Side chains at the interface of a minibinder and chloroplast IF-1

The target is chloroplastic translation initiation factor IF-1 from green plants: MTTNKKENFKQNGLKLKGVVKQCLSNGMFYVKLENNFQVLAHLSGKIRRNSIRILLGDNVIVELSPYDLSRGRILYRLNQKKK

The starting design is a 94-residue minibinder: EKYIKNKIEAKDENGKTTDITVTLLMNKKGKRYNIIIAAAIKNGKKKVSLILMSEGLTEKELKKVIKKFLKKVVKLLKKLGVKVKLKDLLKALQ

Predicted structure:
């Protein structure tokens, strides 16, 4: 089994999948990313404009800031339903 | 597991101050390392950044990836008229 994710250079931010671990006030969330780092993320303008509600345990895509890797922006809520 | 953030100040060829913030997030899983590394450069109103994520690195690969990333940062700084030695950027991550 071979992975091809050894190097990815980005100039427009890095997008990672994560799980919302804590909902904070004012549209802020602690999100645990797929690489096991936790970040403080805020909602993107698109999510805010579309009144999308982010809840504890939701799967999301977070864009990391190159100016502060401990912070990110929630771009999308992923649909994950278990039956 | 480990977060390093340091700022380096340098002058461009005209004496204008340039701020370089270098950040490394790193964890170790078994004998392998996962990293996110970023450089944010501010020269007056000019802002430029680079970010790299890499997973499953051996210790040797980790050193190579970090060095390769910082070499790109040096090239970017040179385009902005800023001379910074690779050695100095490496020290900012220790």
């Amino acid at each position: 089994m071979t992975t091809n994710k050894k190097e990815n250079f980005k100039q427009n931010g890095l997008k990672l999948k994560g799980v919302v671990k804590q909902c904070l006030s004012n549209g802020m969330f602690y999100v645990k990313l797929e690489n096991n780092f936790q970040v403080l993320a805020h909602l993107s303008g698109k999510i805010r404009r579309n009144s999308i509600r982010i809840l504890l345990g939701d799967n999301v895509i977070v864009e990391l800031s190159p100016y502060d890797l401990s912070r990110g922006r929630i771009l999308y809520r992923l649909n994950q339903k278990k039956k | 597991e480990k977060y390093i953030k340091n700022k380096i100040e340098a002058k461009d060829e005209n004496g204008k101050t340039t701020d370089i913030t270098v950040t490394l997030l790193m964890n170790k899983k078994g004998k392998r390392y996962n990293i996110i590394i970023a450089a944010a450069i501010k020269n007056g109103k000019k802002k430029v950044s680079l970010i790299l994520m890499s997973e499953g690195l051996t210790e040797k690969e980790l050193k190579k990836v970090i060095k390769k990333f910082l070499k790109k940062v040096v090239k970017l700084l040179k385009k902005l008229g800023v001379k910074v030695k690779l050695k100095d950027l490496l020290k900012a991550l220790q």

The site combines an extended stretch of the target, around Lys6 to Asn12, with a hydrophobic patch formed by its Leu14, Phe37, Pro66 and Leu69. The binder's fourth strand runs along that stretch, while its sheet covers the patch. However plausible, all structures and binding effects here are computed, not measured.

Should the binder with Glu1Gln, Met53Glu and Lys68Arg bind worse than the starting design? No, it is predicted to bind better. On the fourth strand, Glu53 gives up methionine's contact with target Leu16 but hydrogen-bonds to target Asn8, including backbone to backbone. Gln1 stays peripheral, and Arg68 keeps the salt bridge to target Glu7. Better strand pairing may explain the gain, and all three substitutions carry forward.

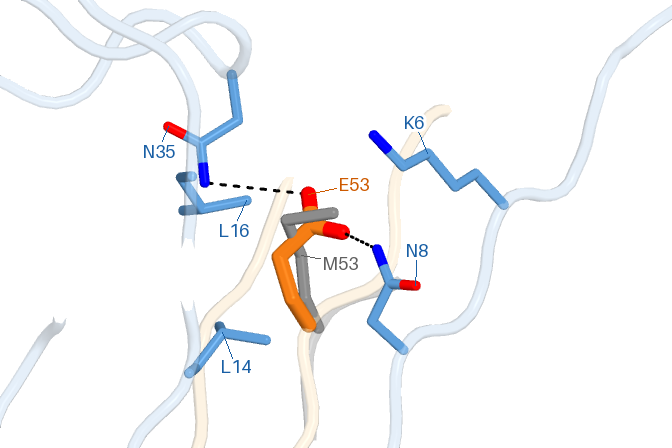
Met53Glu is shown near target Asn8, Leu14 and Leu16, with the old side chain gray, the new orange and the target blue. Each close-up shows one of several predicted models, with close polar atoms joined by dashes; the description keeps to bonds found in a majority of the models.

Do Ile36Glu, Glu61Tyr and Arg68His make a weaker binder? Yes, far weaker in prediction, with no reliable placement. Ile36, on the third strand, normally rests against target Leu14, Phe37 and Leu69, where burying a charge is probably costly. The other substitutions remove the first helix's salt-bridge partners for target Lys5 and Glu7.

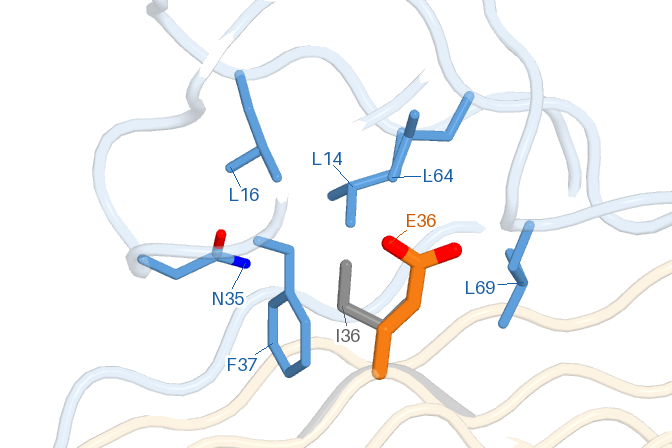
Ile36Glu is overlaid on the earlier pose, among target Leu14, Phe37 and Leu69.

In what direction, if any, would Leu50Ile and Glu53Asn move binding? Predicted binding stays about where it is. Ile50 loses leucine's hold on target Phe9 and Gln11, while Asn53 hydrogen-bonds to target Asn35 instead of Asn8, perhaps compensating. Neither is kept.

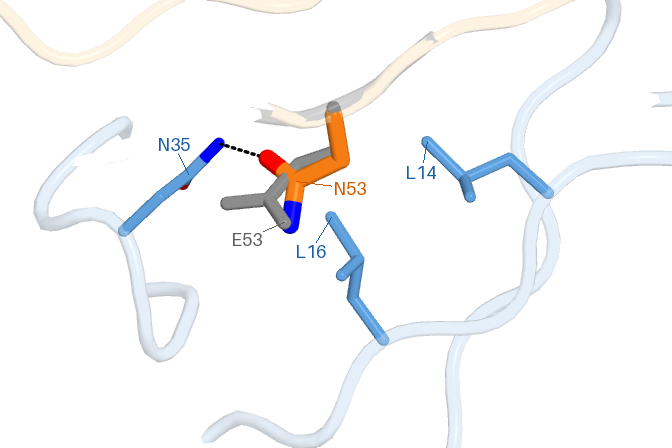
Glu53Asn appears near target Leu14 and Asn35, with the old binder overlaid on the new pose.

Where does the variant with Gln1Tyr and Ser54Asn stand against the best design so far? About level in predicted binding, so it is set aside. Tyr1 only grazes the target, and Asn54 preserves serine's hydrogen bond to the backbone of target Lys6, a job either polar side chain can apparently do.

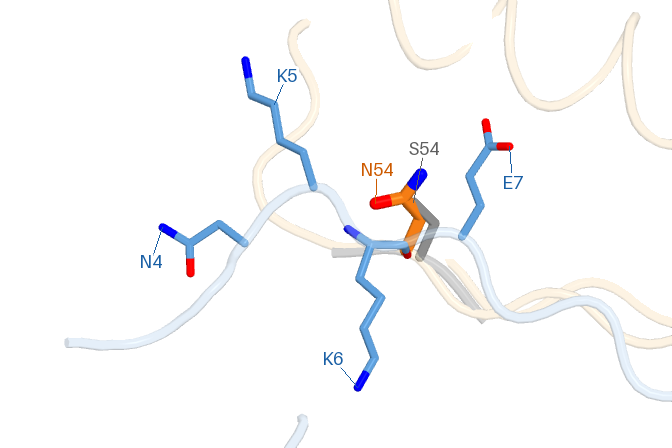
Ser54Asn is shown beside target Lys5, Lys6 and Glu7.

Should we expect worse binding from Ile35Val, Ile36Glu and Leu52Phe? Yes, the prediction is far worse, and the complex is uncertain. Glutamate again replaces a side chain facing the hydrophobic patch, making it the leading suspect, though enlarging binder Leu52 beside target Glu7 and Phe9 could also hurt.

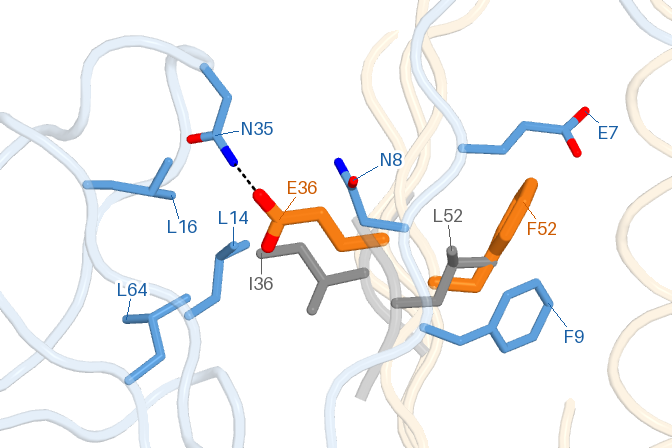
Ile36Glu and Leu52Phe are shown with target Glu7, Phe9 and Leu14.

Do Asn27Ser and Ala38Ser weaken the binder? Yes, it is modelled as weaker. The shorter Ser27 loses a hydrogen bond to the backbone of target Asn35. Ser38 gains one to the backbone of target Pro66, but that may not repay taking a hydroxyl out of water and into nonpolar surroundings.

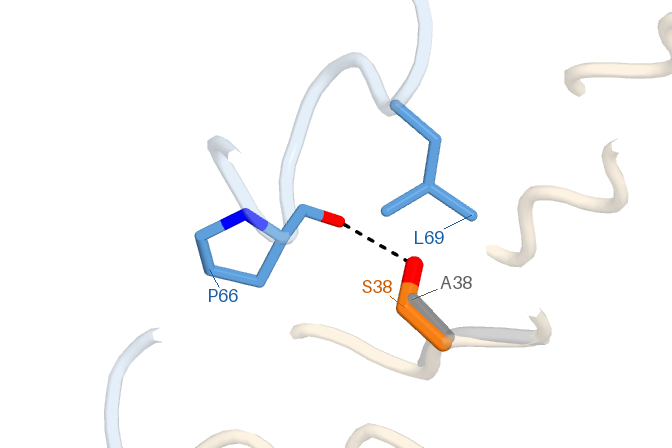
Ala38Ser is shown against target Pro66 and Leu69.

Which way would Ala40Ile, Ile51His and Glu55Leu move binding? Downward, by prediction. Ile40 and His51 both reach target Pro66, and the backbone of Leu55 pairs with target Lys6. Despite some losses elsewhere, these contacts do not readily explain the decline.

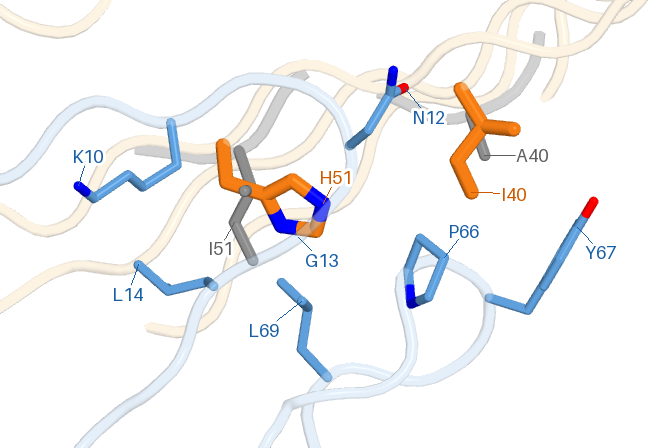
Ile51His and Ala40Ile are shown with target Leu14, Pro66 and Tyr67.

Where do Arg32His, Ile36Asn and Ala38Ile leave the binder? Far behind the best design so far in predicted binding, without a dependable pose. Even an uncharged polar group may be unsuitable at binder position 36, and isoleucine may crowd the space that Ala38 fills against target Pro66 and Leu69.

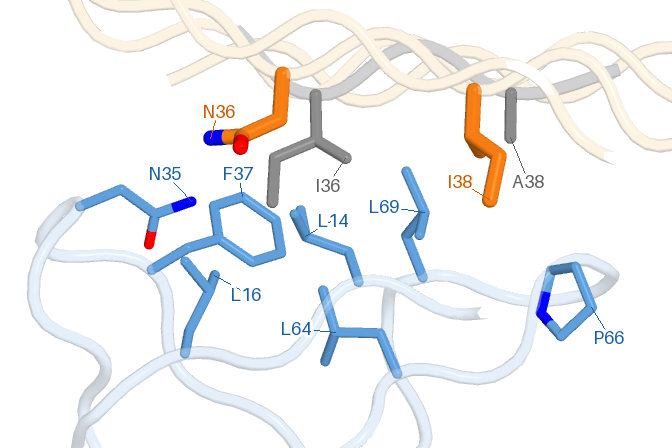
Ile36Asn and Ala38Ile are shown among target Phe37, Pro66 and Leu69.

Should Ile36Val with Arg68Lys bind worse? No, predicted binding is about the same, and neither is retained. Valine keeps isoleucine's hydrophobic partners and adds target Leu64, while lysine still pairs with target Glu7. Preserving the chemistry seems to be enough here.

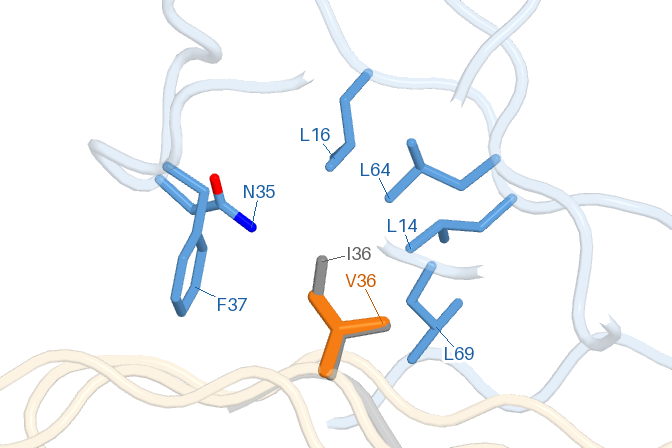
Ile36Val is shown among target Leu14, Phe37, Leu64 and Leu69.

Do Leu25Phe and Leu50Asn make a weaker binder? Yes, computed binding is weaker. Phe25, on the second strand, still meets target Phe37 and Leu69, and Asn50 still meets target Phe9 and Gln11. With the partners unchanged, the contacts leave the loss unexplained.

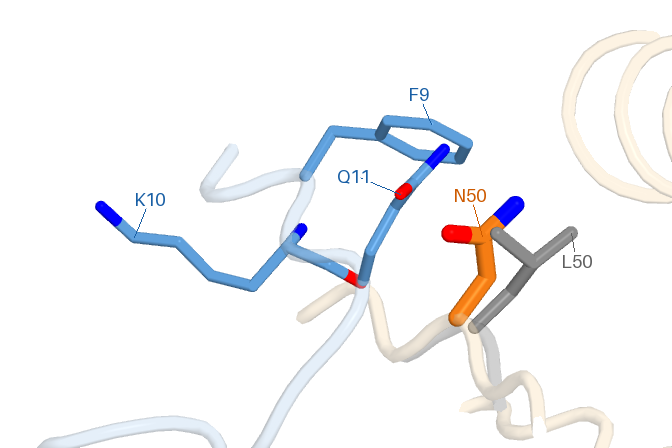
Leu50Asn is shown beside target Phe9 and Gln11.

In what direction would Gln1Arg, Lys47Tyr and Leu52Gln move binding? The prediction moves downward, and the binder's placement becomes uncertain. Binder positions 1 and 47 are marginal beforehand, so suspicion falls on Leu52, whose nonpolar contact with target Phe9 an amide may replace poorly.

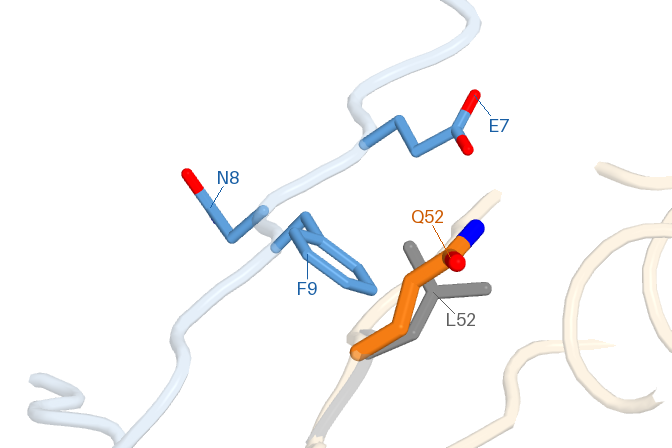
Leu52Gln is overlaid on the earlier pose, beside target Glu7 and Phe9.

Where does the variant with Ala38Glu, Glu53Lys and Arg68Gly stand? Far behind in predicted binding, with no trustworthy arrangement. Glu38 would bring charge to the hydrophobic patch, Lys53 reverses a charge near target Asn8, and Gly68 cannot form a salt bridge with target Glu7. Any of these could contribute.

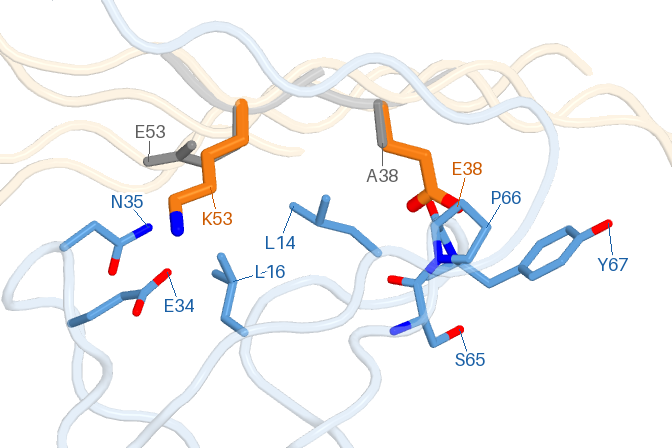
Glu53Lys and Ala38Glu are overlaid on the earlier pose, near target Leu14, Asn35 and Pro66.

Should Leu50Ile with Ile51Lys bind worse than the best design so far? Yes, far worse by prediction, and no pose is convincing. Leu50Ile is tolerated in an earlier step, which points toward Lys51, a long, charged replacement for a side chain lying against target Leu14.

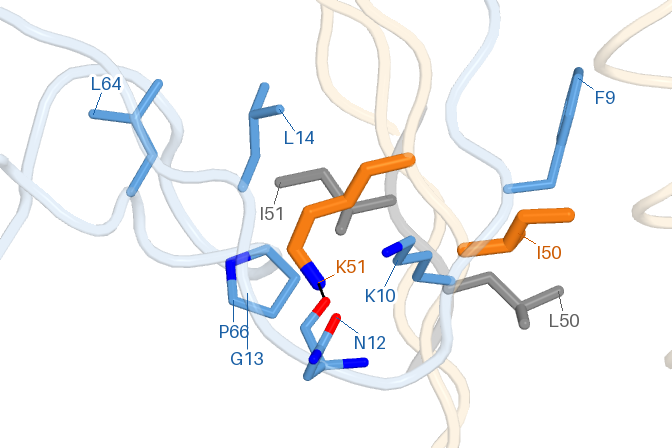
Ile51Lys and Leu50Ile are shown with target Phe9, Lys10 and Leu14.

Do Gln1Glu, Asn27Glu and Leu50Gln weaken binding? Yes, it is expected to weaken, and the geometry is unreliable. Glutamate cannot donate a hydrogen bond to the backbone of target Asn35 as asparagine can, and glutamine may suit target Phe9 less well than leucine does.

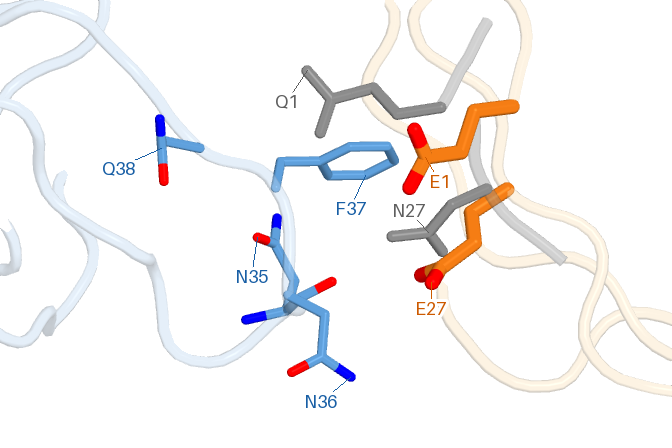
Asn27Glu and Gln1Glu are shown near target Asn35, Phe37 and Gln38.

Which way would Tyr3Leu and Ile51Thr move binding? Sharply upward in prediction, and both carry forward. Leu3 remains at the fringe. Thr51 keeps the backbone bond to target Lys10 and the contact with target Leu14, while elsewhere binder Lys5, Thr21 and Ala40 gain contact with target Asp68, Tyr67 and Pro66, respectively. Small, strand-favoring threonine may let the sheet settle closer than isoleucine, histidine or lysine does, though its effect is not isolated.

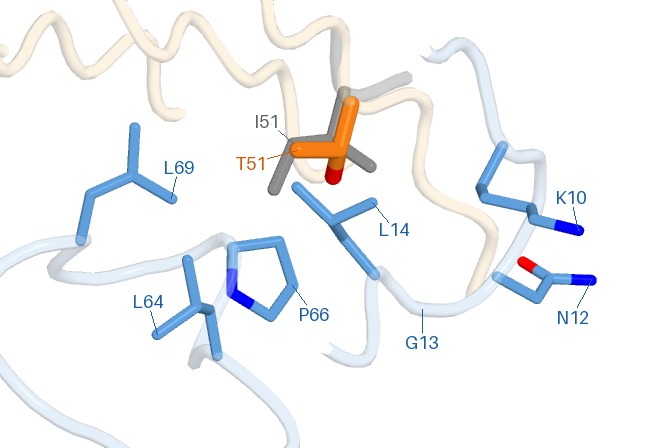
Ile51Thr is shown among target Lys10, Leu14 and Pro66.

Where do Met26Ile, Asn27Gly and Ser54Trp stand against this new best design so far? Behind it in predicted binding. Trp54 reaches target Lys5, but Gly27 largely lets go of target Phe37, and binder Ser49 loses its backbone pairing with target Asn12. Those losses plausibly outweigh the gain.

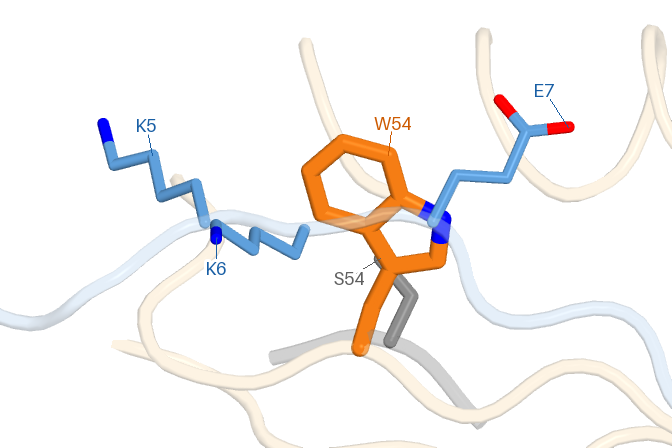
Ser54Trp is shown beside target Lys5, Lys6 and Glu7.

Should Glu55Trp, Gly56Asp and Leu93Val give worse binding? No, it is predicted to improve, and all three are kept. Trp55 retains the backbone pairing with target Lys6 and now also lies against target Glu7, while Asp56 adds a backbone hydrogen bond with target Lys6. Val93 makes no lasting contact, so the benefit probably comes from the end of the fourth strand.

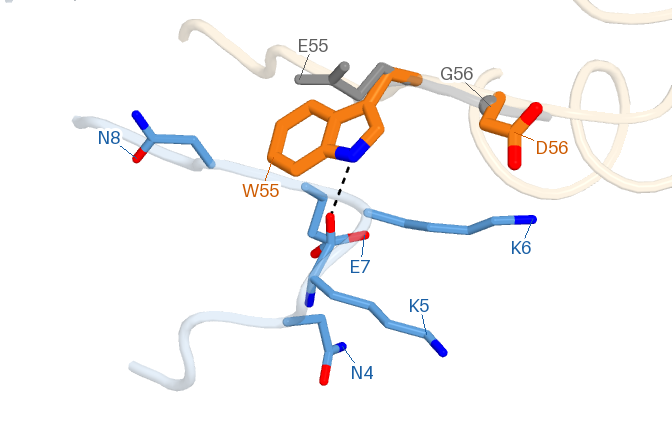
Glu55Trp and Gly56Asp are shown along target Asn4 to Asn8.

Do Lys5Trp, Ile35Tyr and Ser49Tyr make a weaker binder? Yes, a far weaker one as modelled. Trp5 forfeits the salt bridge to target Asp68, and Tyr49 reaches target Tyr67 but loses the backbone bonds to target Asn12. Added aromatic bulk seems a poor trade for these interactions.

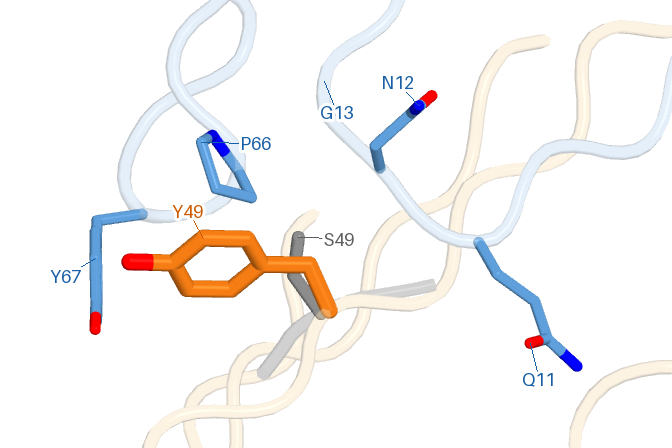
Ser49Tyr is shown near target Asn12, Pro66 and Tyr67.

The best design overall, predicted to bind far better than the start, carries Glu1Gln, Tyr3Leu, Ile51Thr, Met53Glu, Glu55Trp, Gly56Asp, Lys68Arg and Leu93Val: QKLIKNKIEAKDENGKTTDITVTLLMNKKGKRYNIIIAAAIKNGKKKVSLTLESWDLTEKELKKVIKRFLKKVVKLLKKLGVKVKLKDLLKAVQ

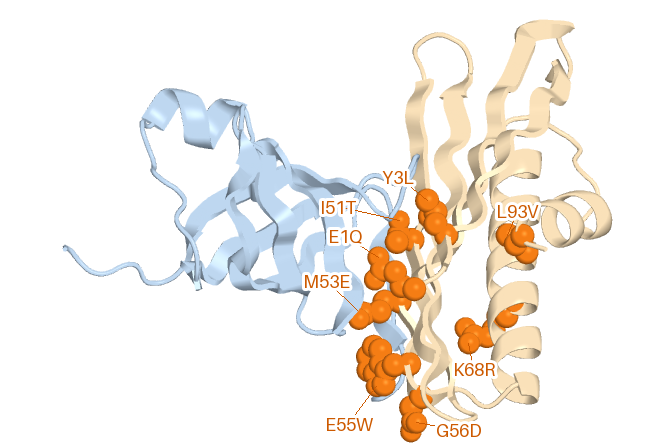
The final complex shows the target in pale blue and the binder in pale orange, with changed side chains as orange spheres.

What, then, does this target want? The predictions favor a binder strand, positions 49 to 56, paired backbone to backbone with target Lys6 to Asn12. They favor compact side chains at binder positions 49 and 51, leucines at 50 and 52 against target Phe9, and tryptophan with aspartate at 55 and 56. Over the hydrophobic patch, they favor binder Leu25, isoleucine or valine at 36, and alanines at 38 and 40. Around the edge, they favor binder Asn27 and positive side chains at 5 and 68, facing target Asp68 and Glu7.

They argue against polar or charged groups at binder positions 36 and 38, lysine at 51, and bulk at 38 or 49. Because every step combines substitutions, each of these preferences remains an inference.